Target, a DUF4286 domain-containing protein from unclassified Flavobacteriaceae: MILYNITCNVEAAAEKNWLEWVDPQLQEWSKSENLKSTTLLQLKSNSPSDEVIYALQFHIADPDILQKFLTKEEPLIKEEINKKFGESVLHFSSQLQILKEYQ

Starting nanobody, numbered sequentially along the chain: ELQLVESGGGLVQAGGSLTVSCAASGRNFIILIMGWSRQAPGKERELVAGIEDSGKTGYADTVKGRFTISRDNAKNTLYLQMNSLKPEDTAMYYCAAIVALPGGGLEVYWGQGTQVTVSG

Predicted complex (target, then binder):
Amino acid sequence: MILYNITCNVEAAAEKNWLEWVDPQLQEWSKSENLKSTTLLQLKSNSPSDEVIYALQFHIADPDILQKFLTKEEPLIKEEINKKFGESVLHFSSQLQILKEYQ
Amino acid sequence: ELQLVESGGGLVQAGGSLTVSCAASGRNFIILIMGWSRQAPGKERELVAGIEDSGKTGYADTVKGRFTISRDNAKNTLYLQMNSLKPEDTAMYYCAAIVALPGGGLEVYWGQGTQVTVSG
């Protein structure tokens, strides 16, 4: 399983609007056949900061499905964030492969 | 534990240039994203620039065209080249890293900062 992660640096003044907007957006995006699930996280920090950092996590079954997501859906997701928040939310992407989950 | 150590700060004249750097050291982590933030006295800390593992970069509007972020993965070192410096760029500059931790968590780590003072 692949974890596609979008880290969002959110200005403090925009945080309320961000949370009100992103929650229903993630619910809508989670309906995609290319996604197993979506997760919204707030990152913990080792120091005080006025910056608030969130992660949008998209769980994808395999590399072929990831390629469909990157081609069809990910650009639209980033475009919607940019349209709504502009410079108030700067975002950066990363990919992780989940090798095993233990229970 | 990840440690981030900034260096290269100092006093520079308006219109001048300066490069700050950040050395990352430690083990038991994977660095996903690195960036620079700054905090002027009495102001909130603000993101200045970020770089993905892919090399894709992002900048705040206030520094676009003047600042360049880069990363040397072989040295685990992050750079910020600052050109056309203005008095408004005077701030403590902090290195940040978004890391994957053992057990699957994500955290942000900050360095201690390096002071950049632009006079003139």

Every structure and binding outcome here was computed, with no affinity measurement behind it.

The first mutant, G105→D in CDR3, ranked lower than the starting design, which stayed the parent. The glycine had no lasting contact with the target, and the mutant could not be placed confidently. Lost contacts don't explain this, though the loop may have needed glycine's flexibility or tolerated the charge poorly.

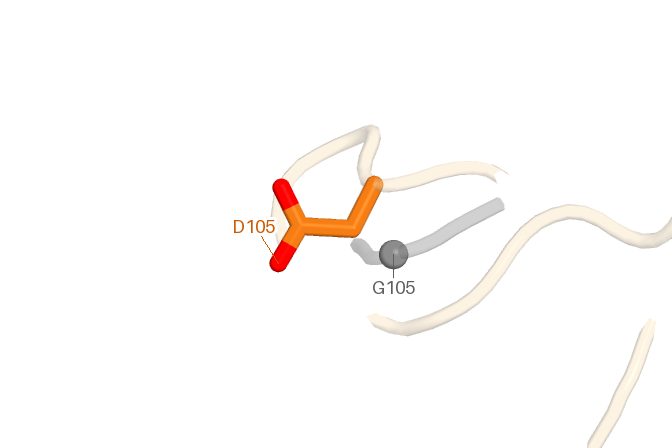
G105→D, with old in gray and new in orange; target residues, blue in other close-ups, are too distant to be drawn. Dashes in these pictures mark polar contacts in a single prediction; only those that persist from model to model count as bonds in the text.

E52→M in CDR2 reduced predicted binding. The glutamate had rested against target F92 and S93 and hydrogen-bonded to the S93 backbone. Methionine has similar reach but no carboxylate to accept that bond, which may be why no reliable pose emerged.

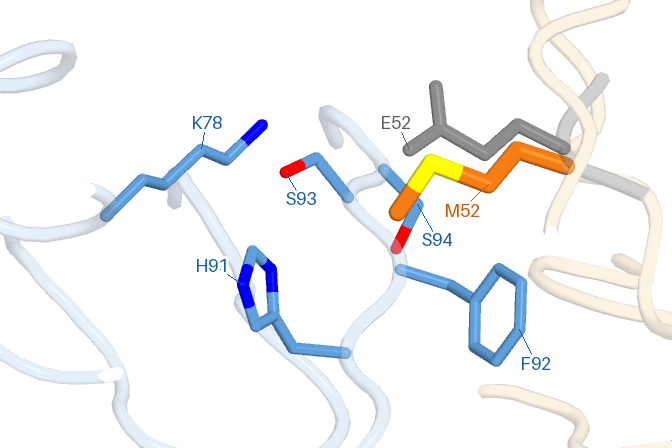
E52→M laid onto the parent's pose, with target K78, H91, F92, S93 and S94.

With I33→N in CDR1, the design ranked lower. Isoleucine had packed against T7 and F92 on the target's strands, whereas the mutant's placement was uncertain. A polar amide probably made a poor substitute for hydrocarbon beside that aromatic ring.

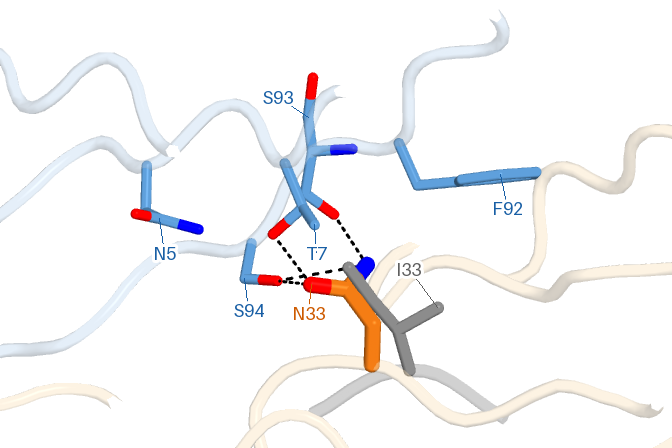
I33→N with target N5, T7, F92, S93 and S94.

E52→L reduced predicted binding and left no dependable model of the complex. Leucine could in principle lie against target F92, but like methionine it cannot reproduce glutamate's hydrogen bond to the target S93 backbone. Hydrophobic contact alone seemed insufficient here.

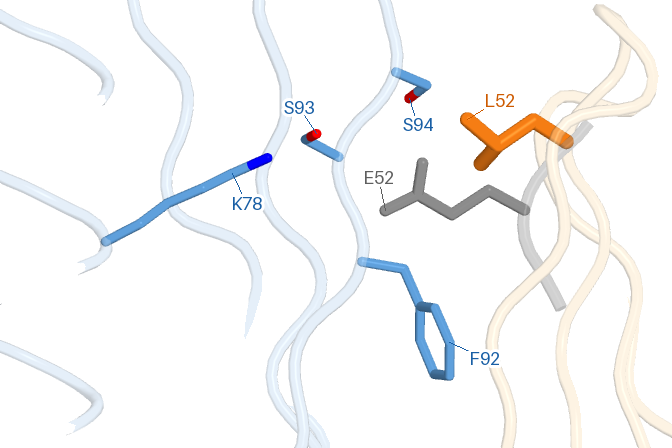
E52→L with target K78, F92, S93 and S94.

The CDR3 mutant V108→E ranked below the parent. Valine had made backbone-to-backbone hydrogen bonds with target K44 and N46 while sitting against S45 and I53. The mutant had no convincing pose, perhaps because burying a charge beside the target's nonpolar I53 was costly.

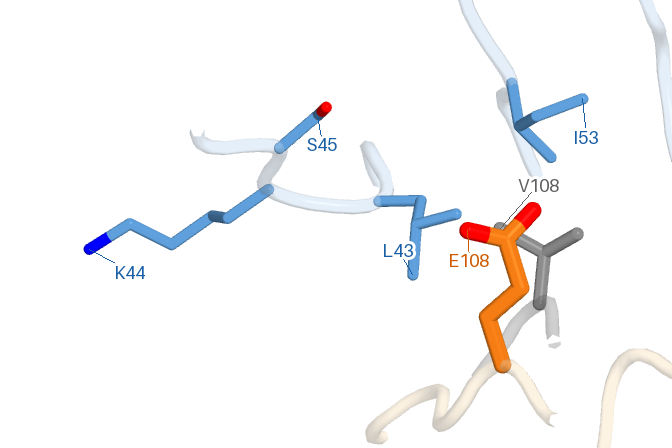
V108→E with target L43, K44, S45 and I53.

V108→Y also ranked lower, with its binding geometry unresolved. Tyrosine offers plenty of nonpolar surface, but its large, rigid ring may not have fitted the space valine occupied beside target S45 and I53.

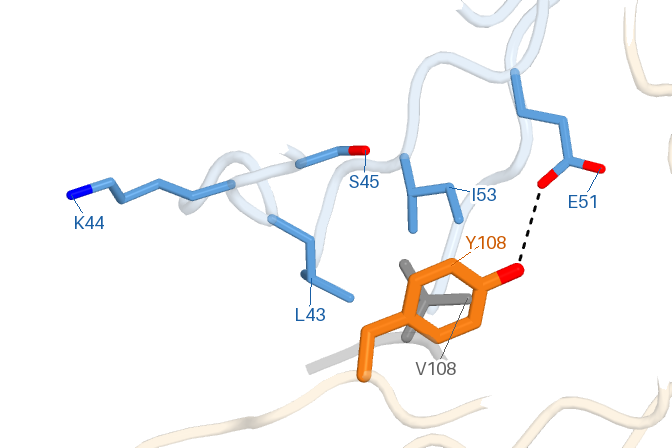
V108→Y with target L43, K44, S45, E51 and I53.

Predicted binding was reduced by G50→Y in CDR2. Glycine had only grazed target F92, and the tyrosine mutant could not be positioned with confidence. A light contact need not mean there is room to fill, and the added ring plausibly crowded the interface.

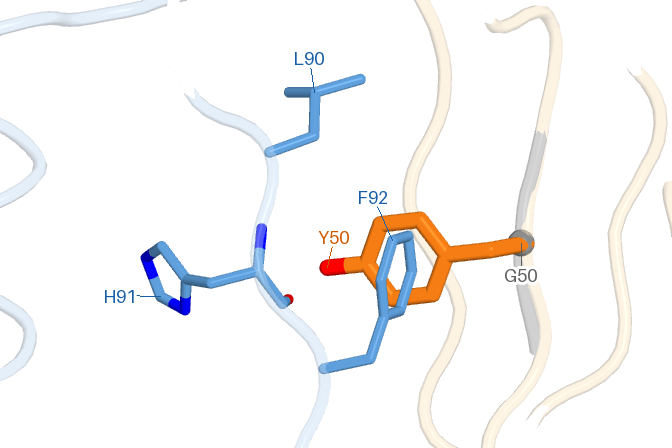
G50→Y laid onto the parent's pose, with target L90, H91 and F92.

V108→L improved predicted binding, and this mutant became the parent. The contacts don't account for the gain: valine had backbone bonds to target K44 and N46 and packing against S45 and I53, while leucine only brushed L43, K44 and I53 in this model. Taken with the glutamate and tyrosine mutants, the result suggested a preference for a medium-sized aliphatic side chain.

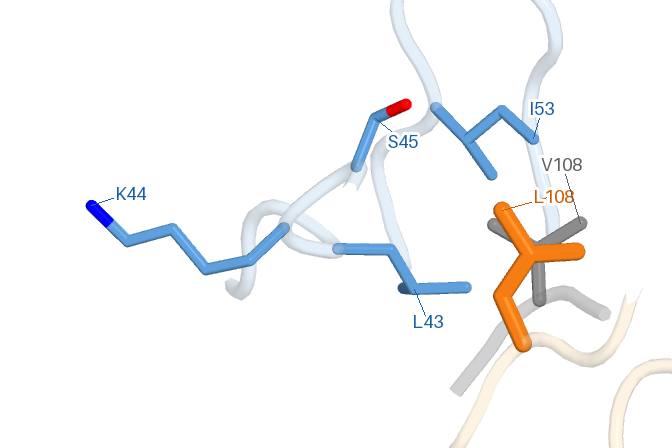
V108→L with target L43, K44, S45 and I53.

I30→L in CDR1 left predicted binding essentially unchanged and was not kept. Isoleucine had made marginal contact with target L96, and leucine settled more firmly against it. Closer packing at this spot brought no evident benefit.

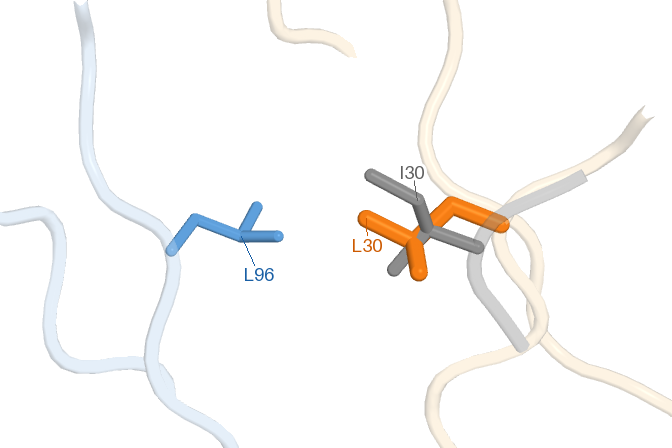
I30→L with target L96.

G58→I in CDR2 ranked higher and was carried forward alongside L108. Where glycine had scarcely reached target F92, isoleucine packed against it. The likely benefit was fuller nonpolar cover for a ring already contacted by binder I33, L47 and E52. Unlike the tyrosine at position 50, this added bulk apparently had room.

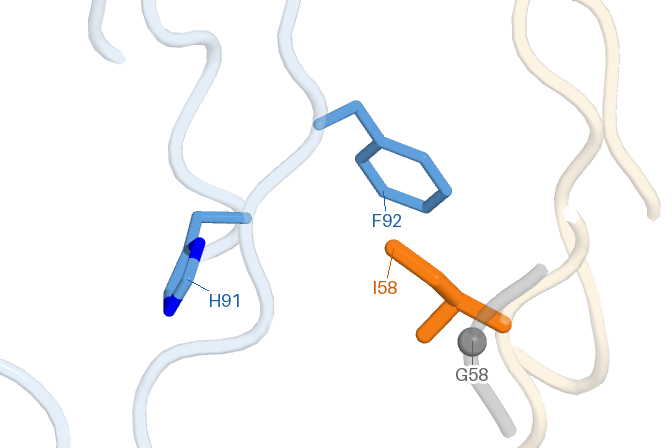
G58→I with target H91 and F92.

Y109→H in CDR3 ranked lower than this new parent. Tyrosine had lain against N46 in a target loop, and the histidine mutant gave no trustworthy pose. The smaller, more polar ring may have offered a poorer packing surface.

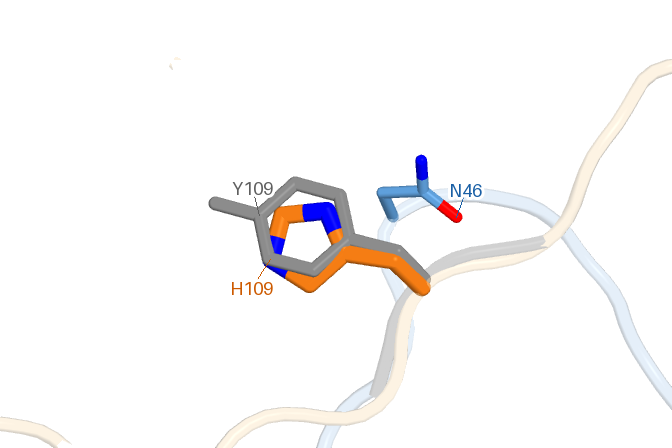
Y109→H with target N46.

E52→L, now made in the parent carrying I58 and L108, greatly reduced predicted binding. Glutamate had still contacted target F92 and S93 and bonded to the S93 backbone, and leucine again left the complex poorly defined. The added packing from binder I58 evidently did not make that polar interaction dispensable.

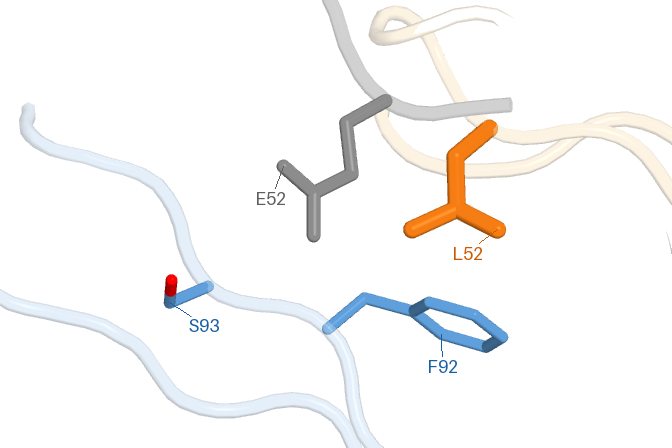
E52→L with target F92 and S93.

E107→Y in CDR3 greatly improved predicted binding and joined I58 and L108 in the parent. Glutamate had only skimmed target K44. Tyrosine lay along target K44, S45 and N46 and hydrogen-bonded to the backbone of the latter two. The framework gained contacts too, with binder R45 meeting target S49 and binder W110 meeting target S47. A broad ring with a hydroxyl seemed to suit this loop much better than a negative charge, despite the nearby lysine.

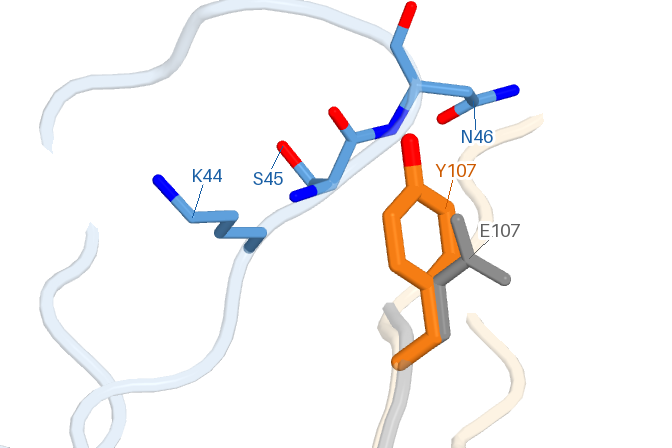
E107→Y with target K44, S45 and N46.

The A100→L mutant, also in CDR3, ranked lower and was dropped. Alanine had sat snugly against target L96, yet the larger leucine hardly touched it. Binder I98 gained contact with target T7, so the extra bulk may have shifted the loop, at a net cost.

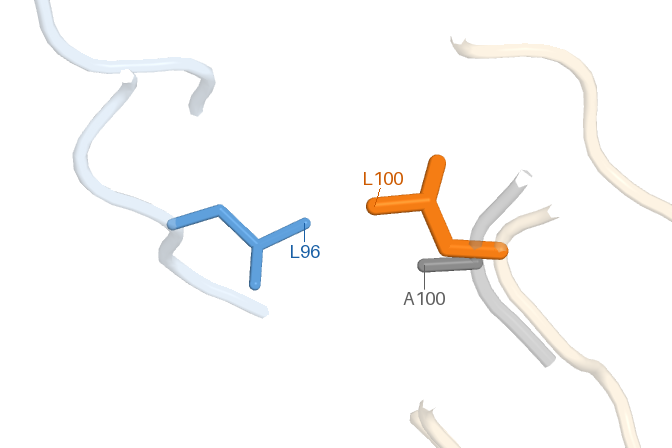
A100→L with target L96.

With Y109→R, predicted binding was sharply reduced. The parent's tyrosine had packed against target N46, while the mutant had no well-supported pose. A flexible, charged side chain probably could not replace that ring, and together with the histidine result this pointed to a preference for tyrosine's broad, neutral face.

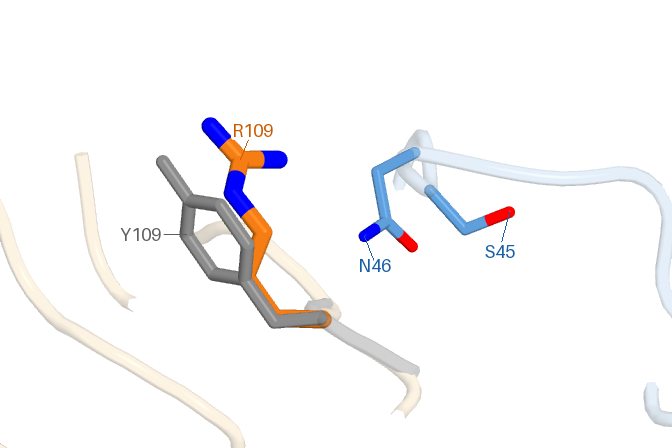
Y109→R with target S45 and N46.

I30→V ranked about level with the parent, which was retained. Shortening the side chain removed its faint contact with target L96. Since neither firming up that contact with leucine nor losing it with valine mattered, position 30 appeared peripheral.

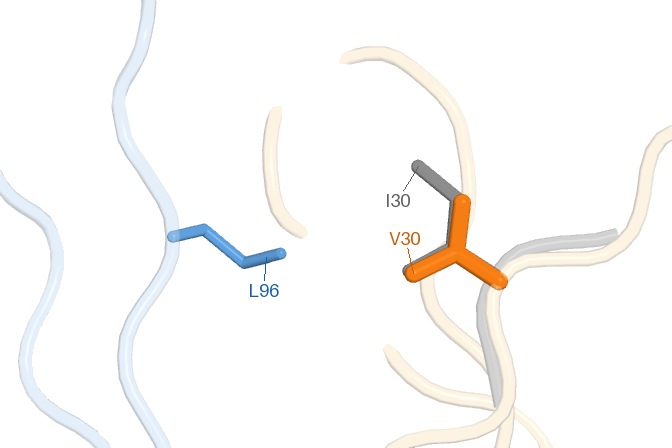
I30→V with target L96.

The best design overall was G58→I/E107→Y/V108→L, which ranked far higher than the start: ELQLVESGGGLVQAGGSLTVSCAASGRNFIILIMGWSRQAPGKERELVAGIEDSGKTIYADTVKGRFTISRDNAKNTLYLQMNSLKPEDTAMYYCAAIVALPGGGLYLYWGQGTQVTVSG

Its interface was predicted with moderate confidence. In this model, binder L108 packed against target L43 and S45 and showed the same backbone hydrogen bonds to K44 and N46 that valine had made originally.

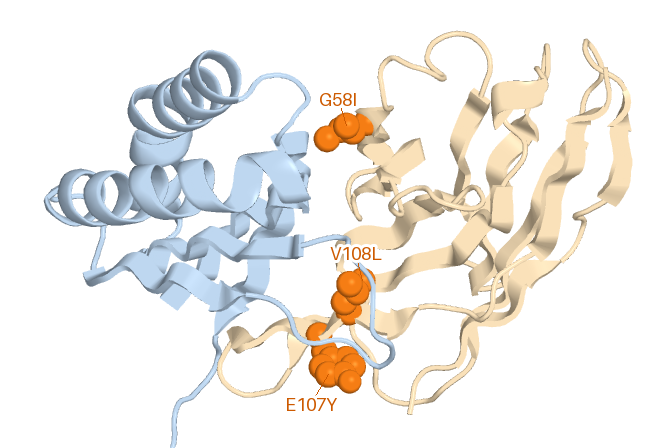
The final complex, with the target pale blue, the binder pale orange and the substituted side chains I58, Y107 and L108 as orange spheres.

Overall, the predictions favored a binder that held two regions of this target. One was the loop from L43 to E51, which was best served by tyrosine at binder position 107 for packing and hydrogen bonds to the backbone, a medium aliphatic residue such as leucine at 108, and tyrosine at 109. Binder framework residues S37, R45 and W110 contacted the far end of that loop, although no substitution tested them.

The other was the strand surface around target F92 and S93. There the predictions favored isoleucine at binder positions 33 and 58 against the aromatic ring, and glutamate at 52 to bond with the target backbone. Near target L96, alanine was preferred to leucine at binder position 100, while position 30 accepted isoleucine, leucine or valine.

The binder changes to avoid, by these predictions, were hydrophobic replacements for E52, a polar residue such as asparagine at 33, a negative charge or a large ring at 108, histidine or arginine at 109, bulky side chains at 50 or 100, and aspartate in place of G105.